Designing a minibinder against YceD

The target is the large ribosomal RNA subunit accumulation protein YceD, from Chromatiaceae: MSTALPDHIDPWRAAKSGLSFGGELPLERFPRLLEVGIADKGEALARVAYRLEFGRNAELGPILEGWARVRLRLLCQRCLSDFWLDLEAPLALRLVRVEPNAKASESDYETLVVTDDSLDPFELIEDELLLAIPPFPRHPVGECQAPEAASGDRNAMPEPERPSAEDMEQPRHPFAILERLKQQ

The starting binder has 63 residues in three helices: QFNSQIYMNLWRERRDKRIAERIIEHFIEAIRILIERGDEERLEEALEDFREFLEEVEEELRQ

Predicted structure:
């Protein structure tokens, strides 16, 4: 299916109608993603491939399933050389109008809140691909080595230094924030 | 170097609970990796970035 990707989608109508979108777009349509990658002279322009399938699930109601893919040139955080990373971001989203009060169950679907009945699929694809970039991008295991000075002695485990109580109110643990988000 | 600015910009753009939860998971993964490697300088940077992110999320939750 080679339908042009509209700038805005009514997700409720799309889910009711079972609409699907798929194709390829030039990376230039995704400026935040373009800025992350290293520009490369003389090479073919990278393209973002995507598939978005709106529908309904008996248990979850309106959903959006699909994927996005792009190949980016990034700086390897292990060896500090450029490398090509193939990113794939799967999408499995439950669509709601209002942030739910209850925590998500054991479903693999994330909750996407759409408050104004207008979904921007370019922003969605771009957000998901940005989130697919690992925190420390690097070559696959065995394809590079860290500089010798950065290897360190693995038997000497450093203990992290914690700020004093005066530097912080009661420190907010990252898990505590996550639990608050899930309870809201 | 850890790409915390990508996450901060994404949070500021969306202010979305789902996005915040995903970003927290990425910070936790980055911190775990830095602890395993013993990279104290980058660990301090990541913790400071994470603290800044959490302060912004807390401000949004407080209203």
């Amino acid at each position: 299916m080679s339908t042009a990707l509209p700038d805005h989608i009514d997700p409720w109508r799309a889910a009711k109608s079972g609409l699907s979108f798929g194709g390829e777009l030039p990376l230039e349509r995704f400026p935040r993603l373009l800025e992350v990658g290293i520009a490369d002279k003389g090479e073919a322009l990278a393209r973002v491939a995507y598939r978005l399938e709106f529908g309904r699930n008996a248990e979850l109601g309106p959903i959006l399933e699909g994927w996005a893919r792009v190949r980016l040139r990034l700086l390897c955080q292990r060896c500090l050389s450029d490398f090509w990373l193939d990113l794939e971001a799967p999408l499995a989203l439950r669509l709601v109008r209002v942030e739910p009060n209850a925590k998500a169950s054991e479903s693999d679907y994330e909750t996407l809140v759409v408050t104004d009945d207008s979904l921007d699929p370019f922003e969605l694809i771009e957000d998901e691909l940005l989130l697919a970039i690992p925190p420390f991008p690097r070559h696959p295991v065995g394809e590079c080595q860290a500089p010798e000075a950065a290897s360190g002695d693995r038997n000497a485990m450093p203990e992290p230094e914690r700020p004093s109580a005066e530097d912080m109110e009661q420190p907010r643990h990252p898990f505590a924030i996550l639990e608050r988000l899930k309870q809201q | 170097q850890f790409n915390s600015q990508i996450y901060m910009n994404l949070w500021r753009e969306r202010r979305d609970k789902r996005i915040a939860e995903r970003i927290i998971e990425h910070f936790i993964e980055a911190i775990r990796i830095l602890i395993e490697r013993g990279d104290e300088e980058r660990l301090e940077e990541a913790l400071e970035d994470f603290r800044e992110f959490l302060e912004e999320v807390e401000e949004e939750l407080r209203q």

The site on the target combines an acidic patch (Glu110, Glu123, Asp127 and Glu128) with a hydrophobic stretch running from Leu130 and Leu131 into a loop bearing Pro135 and Phe136. The binder's first two helices cover this surface, while its third meets the target's C-terminal region.

Every structure and binding change here is computed by a model, not measured. Each design makes one or more swaps in the incumbent, the best binder so far.

1. Problem: How does binding shift, if at all, with R22V? Solution: It is predicted to shift sharply downward. Arg22, on the binder's second helix, forms salt bridges with the target's Glu110 and Glu128 and rests against Leu131. With valine there, the model cannot place the binder reliably, probably because a short, neutral side chain offers neither the reach nor the charge those acids need. The incumbent stays.

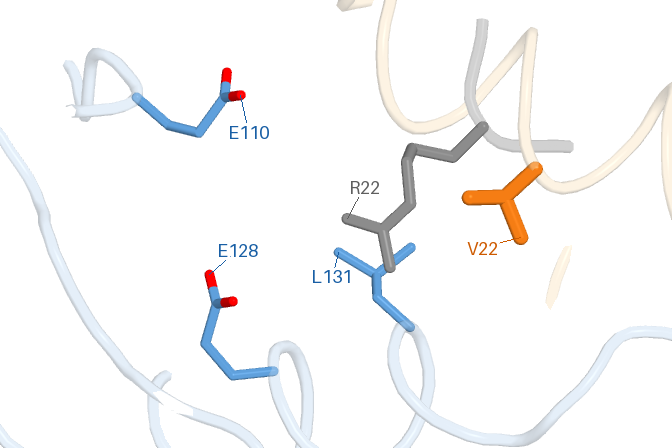
R22V beside the target's Glu110, Glu128 and Leu131, with the old side chain in gray, the new one in orange and target residues in blue. Throughout, dashed lines are the polar contacts of just the one model drawn; only those that persist from model to model count as bonds in the text.

2. Problem: What is the net effect of R42F on binding? Solution: Essentially none is predicted. Arg42, on the binder's third helix, only grazes the target's Gln77, and phenylalanine finds no lasting partner, which suggests a peripheral position. A salt bridge appears between the binder's Glu13 and the target's Arg32 without evident benefit. The swap is not kept.

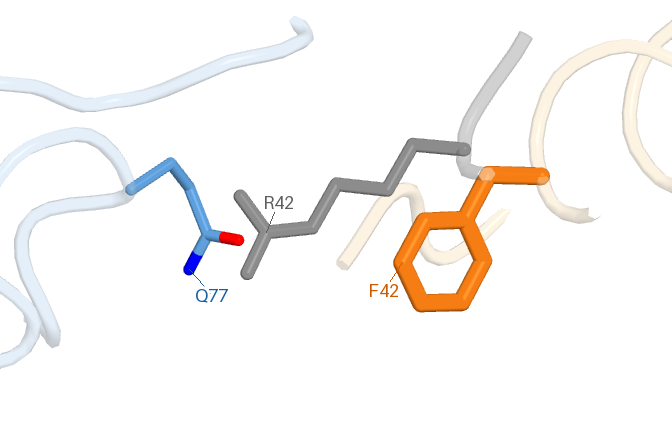
R42F with the target's Gln77.

3. Problem: Should L10E+L47V+L61I be avoided? Solution: Yes, predicted binding drops steeply, and no dependable bound arrangement emerges. In the incumbent, Leu10 on the first helix lies against the target's Asp127 and Leu131. The binder's Leu61 meets the target's Leu181, while position 47 makes no stable contact. Putting glutamate beside an aspartate and a leucine is a plausible cause, though the other swaps may contribute. All are discarded.

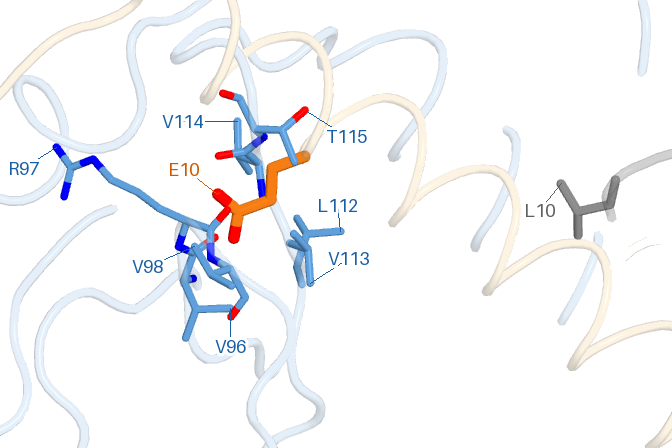
L10E, overlaid on the earlier design's pose, with target residues including Val96, Arg97, Val98 and Leu112.

4. Problem: Which way, if any, does E13Y+R14M+I33L move binding? Solution: Far downward in the model, so the incumbent stands. The binder's Tyr13 replaces a repulsion from the target's Glu123 with a hydrogen bond and leans on Arg32. Methionine at 14 still touches the target's Asp127 but loses arginine's salt bridge. The target's Phe136 keeps its contact with position 33 and loses the binder's Ala30. The missing bridge may outweigh the gains, but no swap is tested alone.

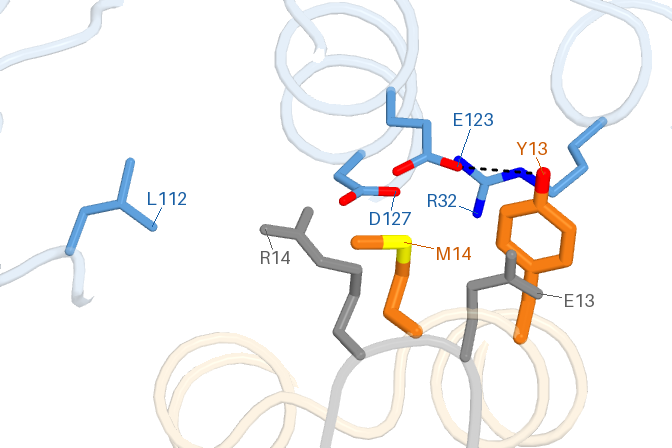
R14M and E13Y with the target's Arg32, Leu112, Glu123 and Asp127.

5. Problem: On balance, what does R22E+L54P do? Solution: It brings a large predicted loss, with no trustworthy placement of the binder. Glutamate puts negative charge where the binder's Arg22 pairs with the target's Glu110 and Glu128. Proline replaces a leucine that contacts the target's Ile177, and may also break the third helix. Either could explain the loss, and neither is kept.

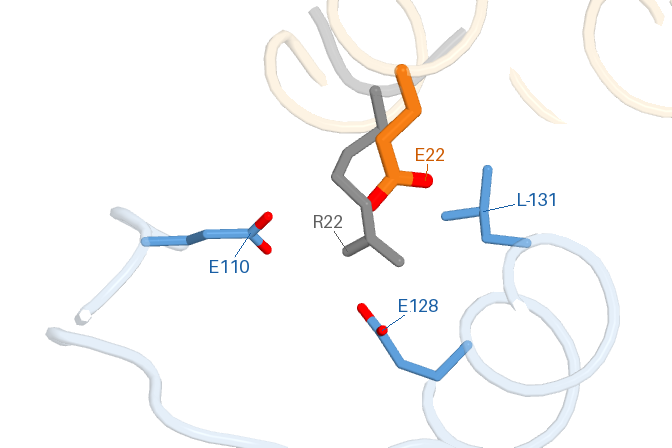
R22E, overlaid on the earlier design's pose, with the target's Glu110, Glu128 and Leu131.

6. Problem: Is Q1L+R18N+E58D one to avoid? Solution: Yes, computed binding falls heavily. The binder's Arg18, on the second helix, touches the target's Leu93 and bridges to Glu110 and Glu128, whereas asparagine merely brushes Thr111. Position 1 still skims the target's Gln77. The binder moves and gains contacts, including a salt bridge from its Asp58 to the target's Arg180, but these apparently cannot replace the arginine. The incumbent remains.

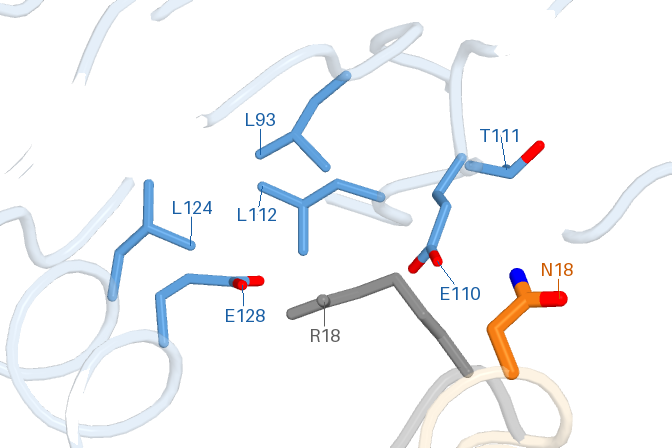
R18N with target residues including Leu93, Glu110, Thr111 and Glu128.

7. Problem: Does binding shift with E21R? Solution: It is predicted to shift upward, and this design becomes the incumbent. Glu21, on the binder's second helix, sits against the target's Leu181; arginine hardly reaches it, and the binder settles differently. The contacts do not explain the gain, although a more positive helix may suit the acidic patch.

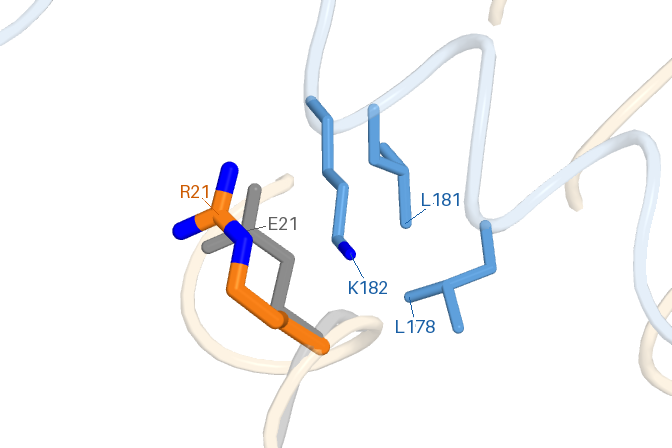
E21R with the target's Leu178, Leu181 and Lys182.

8. Problem: What is the net effect of giving the incumbent I6N+R14I+I24V? Solution: A large loss in modelled binding. The incumbent's Arg14 bridges to the target's Glu123 and Asp127, which isoleucine cannot do, and polar asparagine at 6 largely gives up hydrophobic contact with the target's Val36. As the binder moves, its Val24 meets the target's Leu178 and its Arg21 pairs with the target's Glu110. The first-helix losses seem to dominate, and the design is dropped.

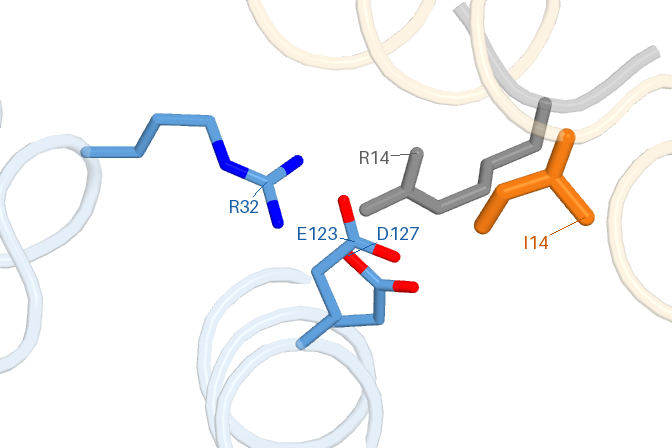
R14I with the target's Arg32, Glu123 and Asp127.

9. Problem: Should I33L+L61M be avoided? Solution: Not necessarily; the prediction is neutral. Leucine at 33 covers the target's Phe136 as isoleucine does, while methionine at 61, near the binder's end, lets go of the target's Leu181. That suggests the Leu181 contact is dispensable. The incumbent is unchanged.

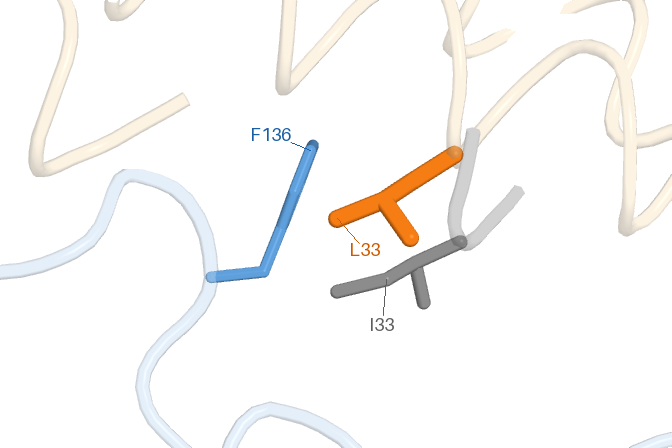
I33L with the target's Phe136.

10. Problem: How does binding respond to H26K+E40R? Solution: It moves upward in the model, and both swaps join the incumbent. The binder's His26, on the second helix, hydrogen-bonds to the backbone of the target's Leu131. Lysine keeps that bond, lies along Leu131 and also reaches the backbone of Ile133, as suits a long, flexible hydrogen-bond donor. Position 40 has no regular partner before or after, so lysine is the more visible explanation, but the charge reversal at 40 could also matter.

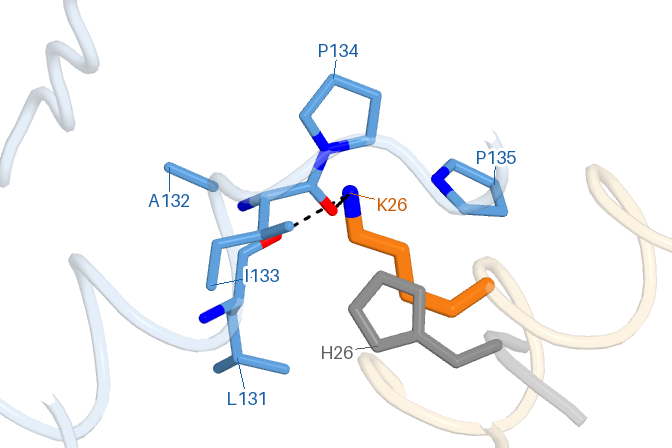
H26K with the target's Leu131 through Pro135.

11. Problem: What does E48V do to binding overall? Solution: No net effect is expected. The binder shifts, but neither glutamate nor valine at this third-helix position holds on to the target, which probably explains the indifference. The swap is left behind.

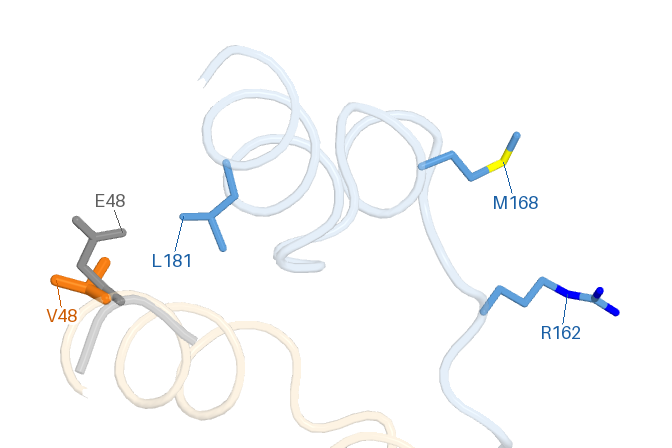
E48V with the target's Arg162, Met168 and Leu181.

12. Problem: Is there reason to avoid L10V+E45R+E48R? Solution: Not particularly; computed binding is about the same. Valine at 10 keeps the target's Asp127 and Leu131 and adds Leu130. The binder repositions, its Tyr7 meeting the target's Leu131 and bonding to the backbone of Pro134, while its Lys26 stops lying along that leucine. Neither new arginine engages the target consistently. Gains and losses may cancel, and the incumbent stays.

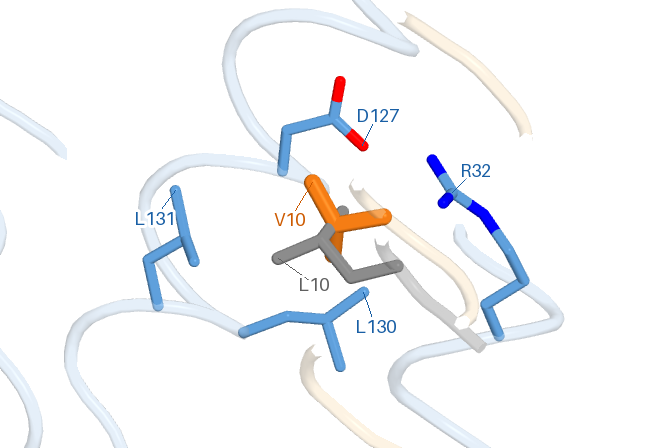
L10V with the target's Arg32, Asp127, Leu130 and Leu131.

13. Problem: How does binding shift, if at all, with R15G+K26N? Solution: The predicted shift is downward, so neither swap is kept. The binder moves, and the shorter asparagine at 26 bonds to the target's backbone at Leu131 but no longer at Ile133, much as histidine does. That fits a need for reach. Position 15 has no lasting target contact either way, though glycine could loosen its loop.

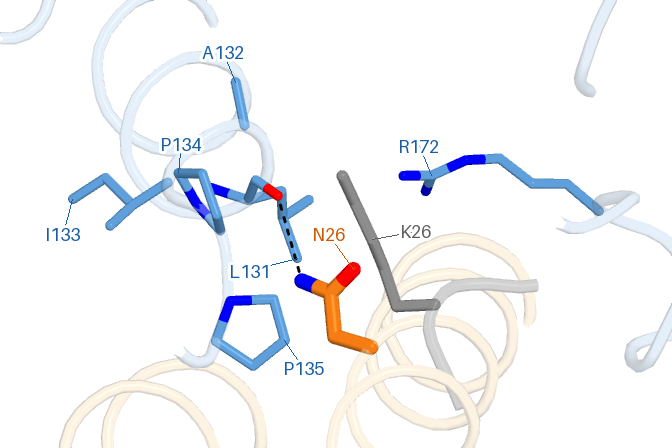
K26N with the target's Leu131 through Pro135 and Arg172.

14. Problem: What is the net result of R18E+E29Q+E48A? Solution: A net loss in predicted binding. Glutamate at 18 forfeits the bridges to the target's Glu110 and Glu128 and rests on Thr111 instead. In the altered pose, the binder's Arg22 loses its bridge to the target's Glu110, and its Lys26 loses the bond to the target's Ile133. Position 29 still meets the target's Pro135, and 48 remains uninvolved, so charge reversal at 18 is the likeliest cause. The incumbent holds.

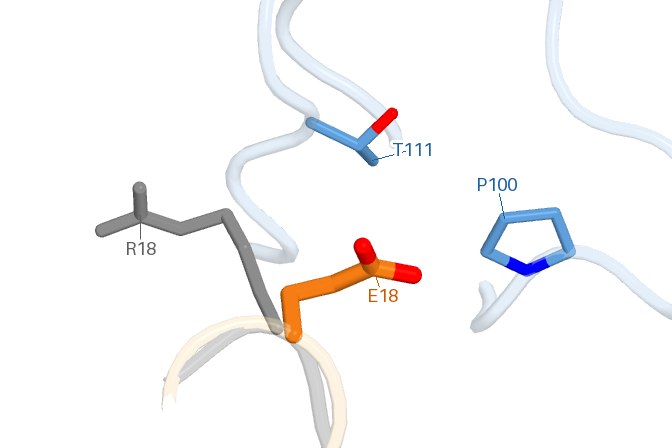
R18E, with the old binder overlaid on the new pose, beside the target's Pro100 and Thr111.

15. Problem: Should M8V+L10V+I23V be avoided? Solution: No, it boosts predicted binding, and all three swaps are kept. Position 8 has no stable target contact, and 23 only grazes the target's Leu131, before and after. Valine at 10 again adds the target's Leu130, and as the binder shifts, its Tyr7 engages the target's Leu131 and Pro134 while its Lys26 loses packing. Design 12 shows these same changes without a gain, so contacts alone do not explain this one.

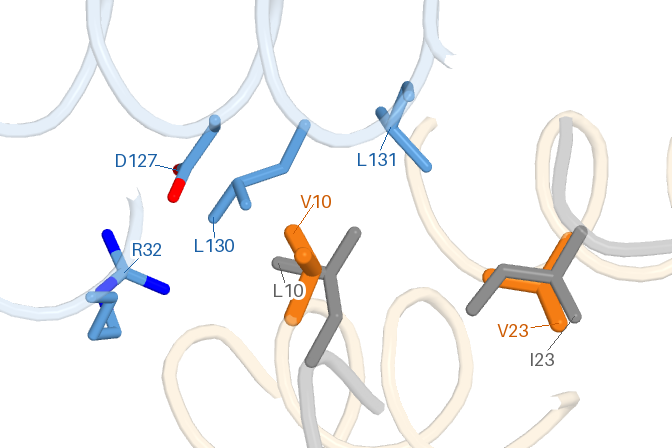
L10V and I23V with the target's Arg32, Asp127, Leu130 and Leu131.

The best design overall carries M8V+L10V+E21R+I23V+H26K+E40R. Its interface is modelled with confidence, and it is predicted to bind far better than the start.

Its sequence is: QFNSQIYVNVWRERRDKRIARRVIEKFIEAIRILIERGDRERLEEALEDFREFLEEVEEELRQ

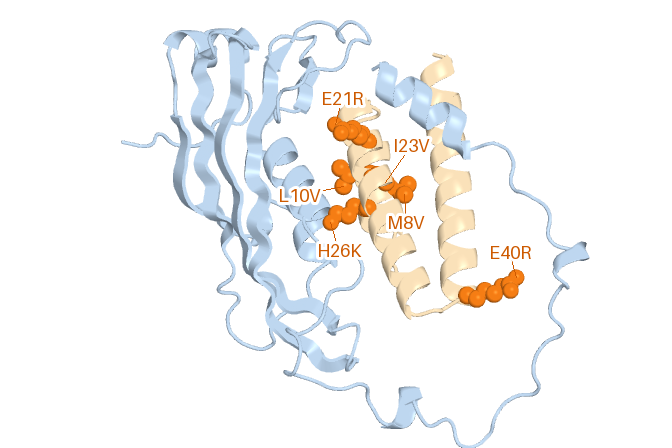
The whole final complex, with the target in pale blue, the binder in pale orange and side chains that differ from the start as orange spheres.

What does YceD want from a binder? Above all, the predictions favor long, positive side chains facing its acids: the binder's Arg14 against the target's Glu123 and Asp127, and the binder's Arg18 and Arg22 against the target's Glu110 and Glu128. Every design replacing one of these arginines fares worse, though only position 22 is tested alone. They also favor arginine at 21 and, on evidence from paired swaps, lysine at 26 to reach the target's backbone.

Hydrophobic contacts carry most of the remaining modelled interface. The binder's Ile6, Tyr7 and Val10 cover the target's Val36, Leu130 and Leu131, while its Phe2, Ala30, Ile33 and Leu34 gather around the target's Pro135 and Phe136. Leucine or valine appears acceptable at 10, and isoleucine or leucine at 33. Positions 42, 45 and 48 tolerate change. The predictions favor keeping acids away from 10, 18 and 22, avoiding neutral replacements for the bridging arginines and, more tentatively, avoiding a polar residue at 6 or proline in the third helix.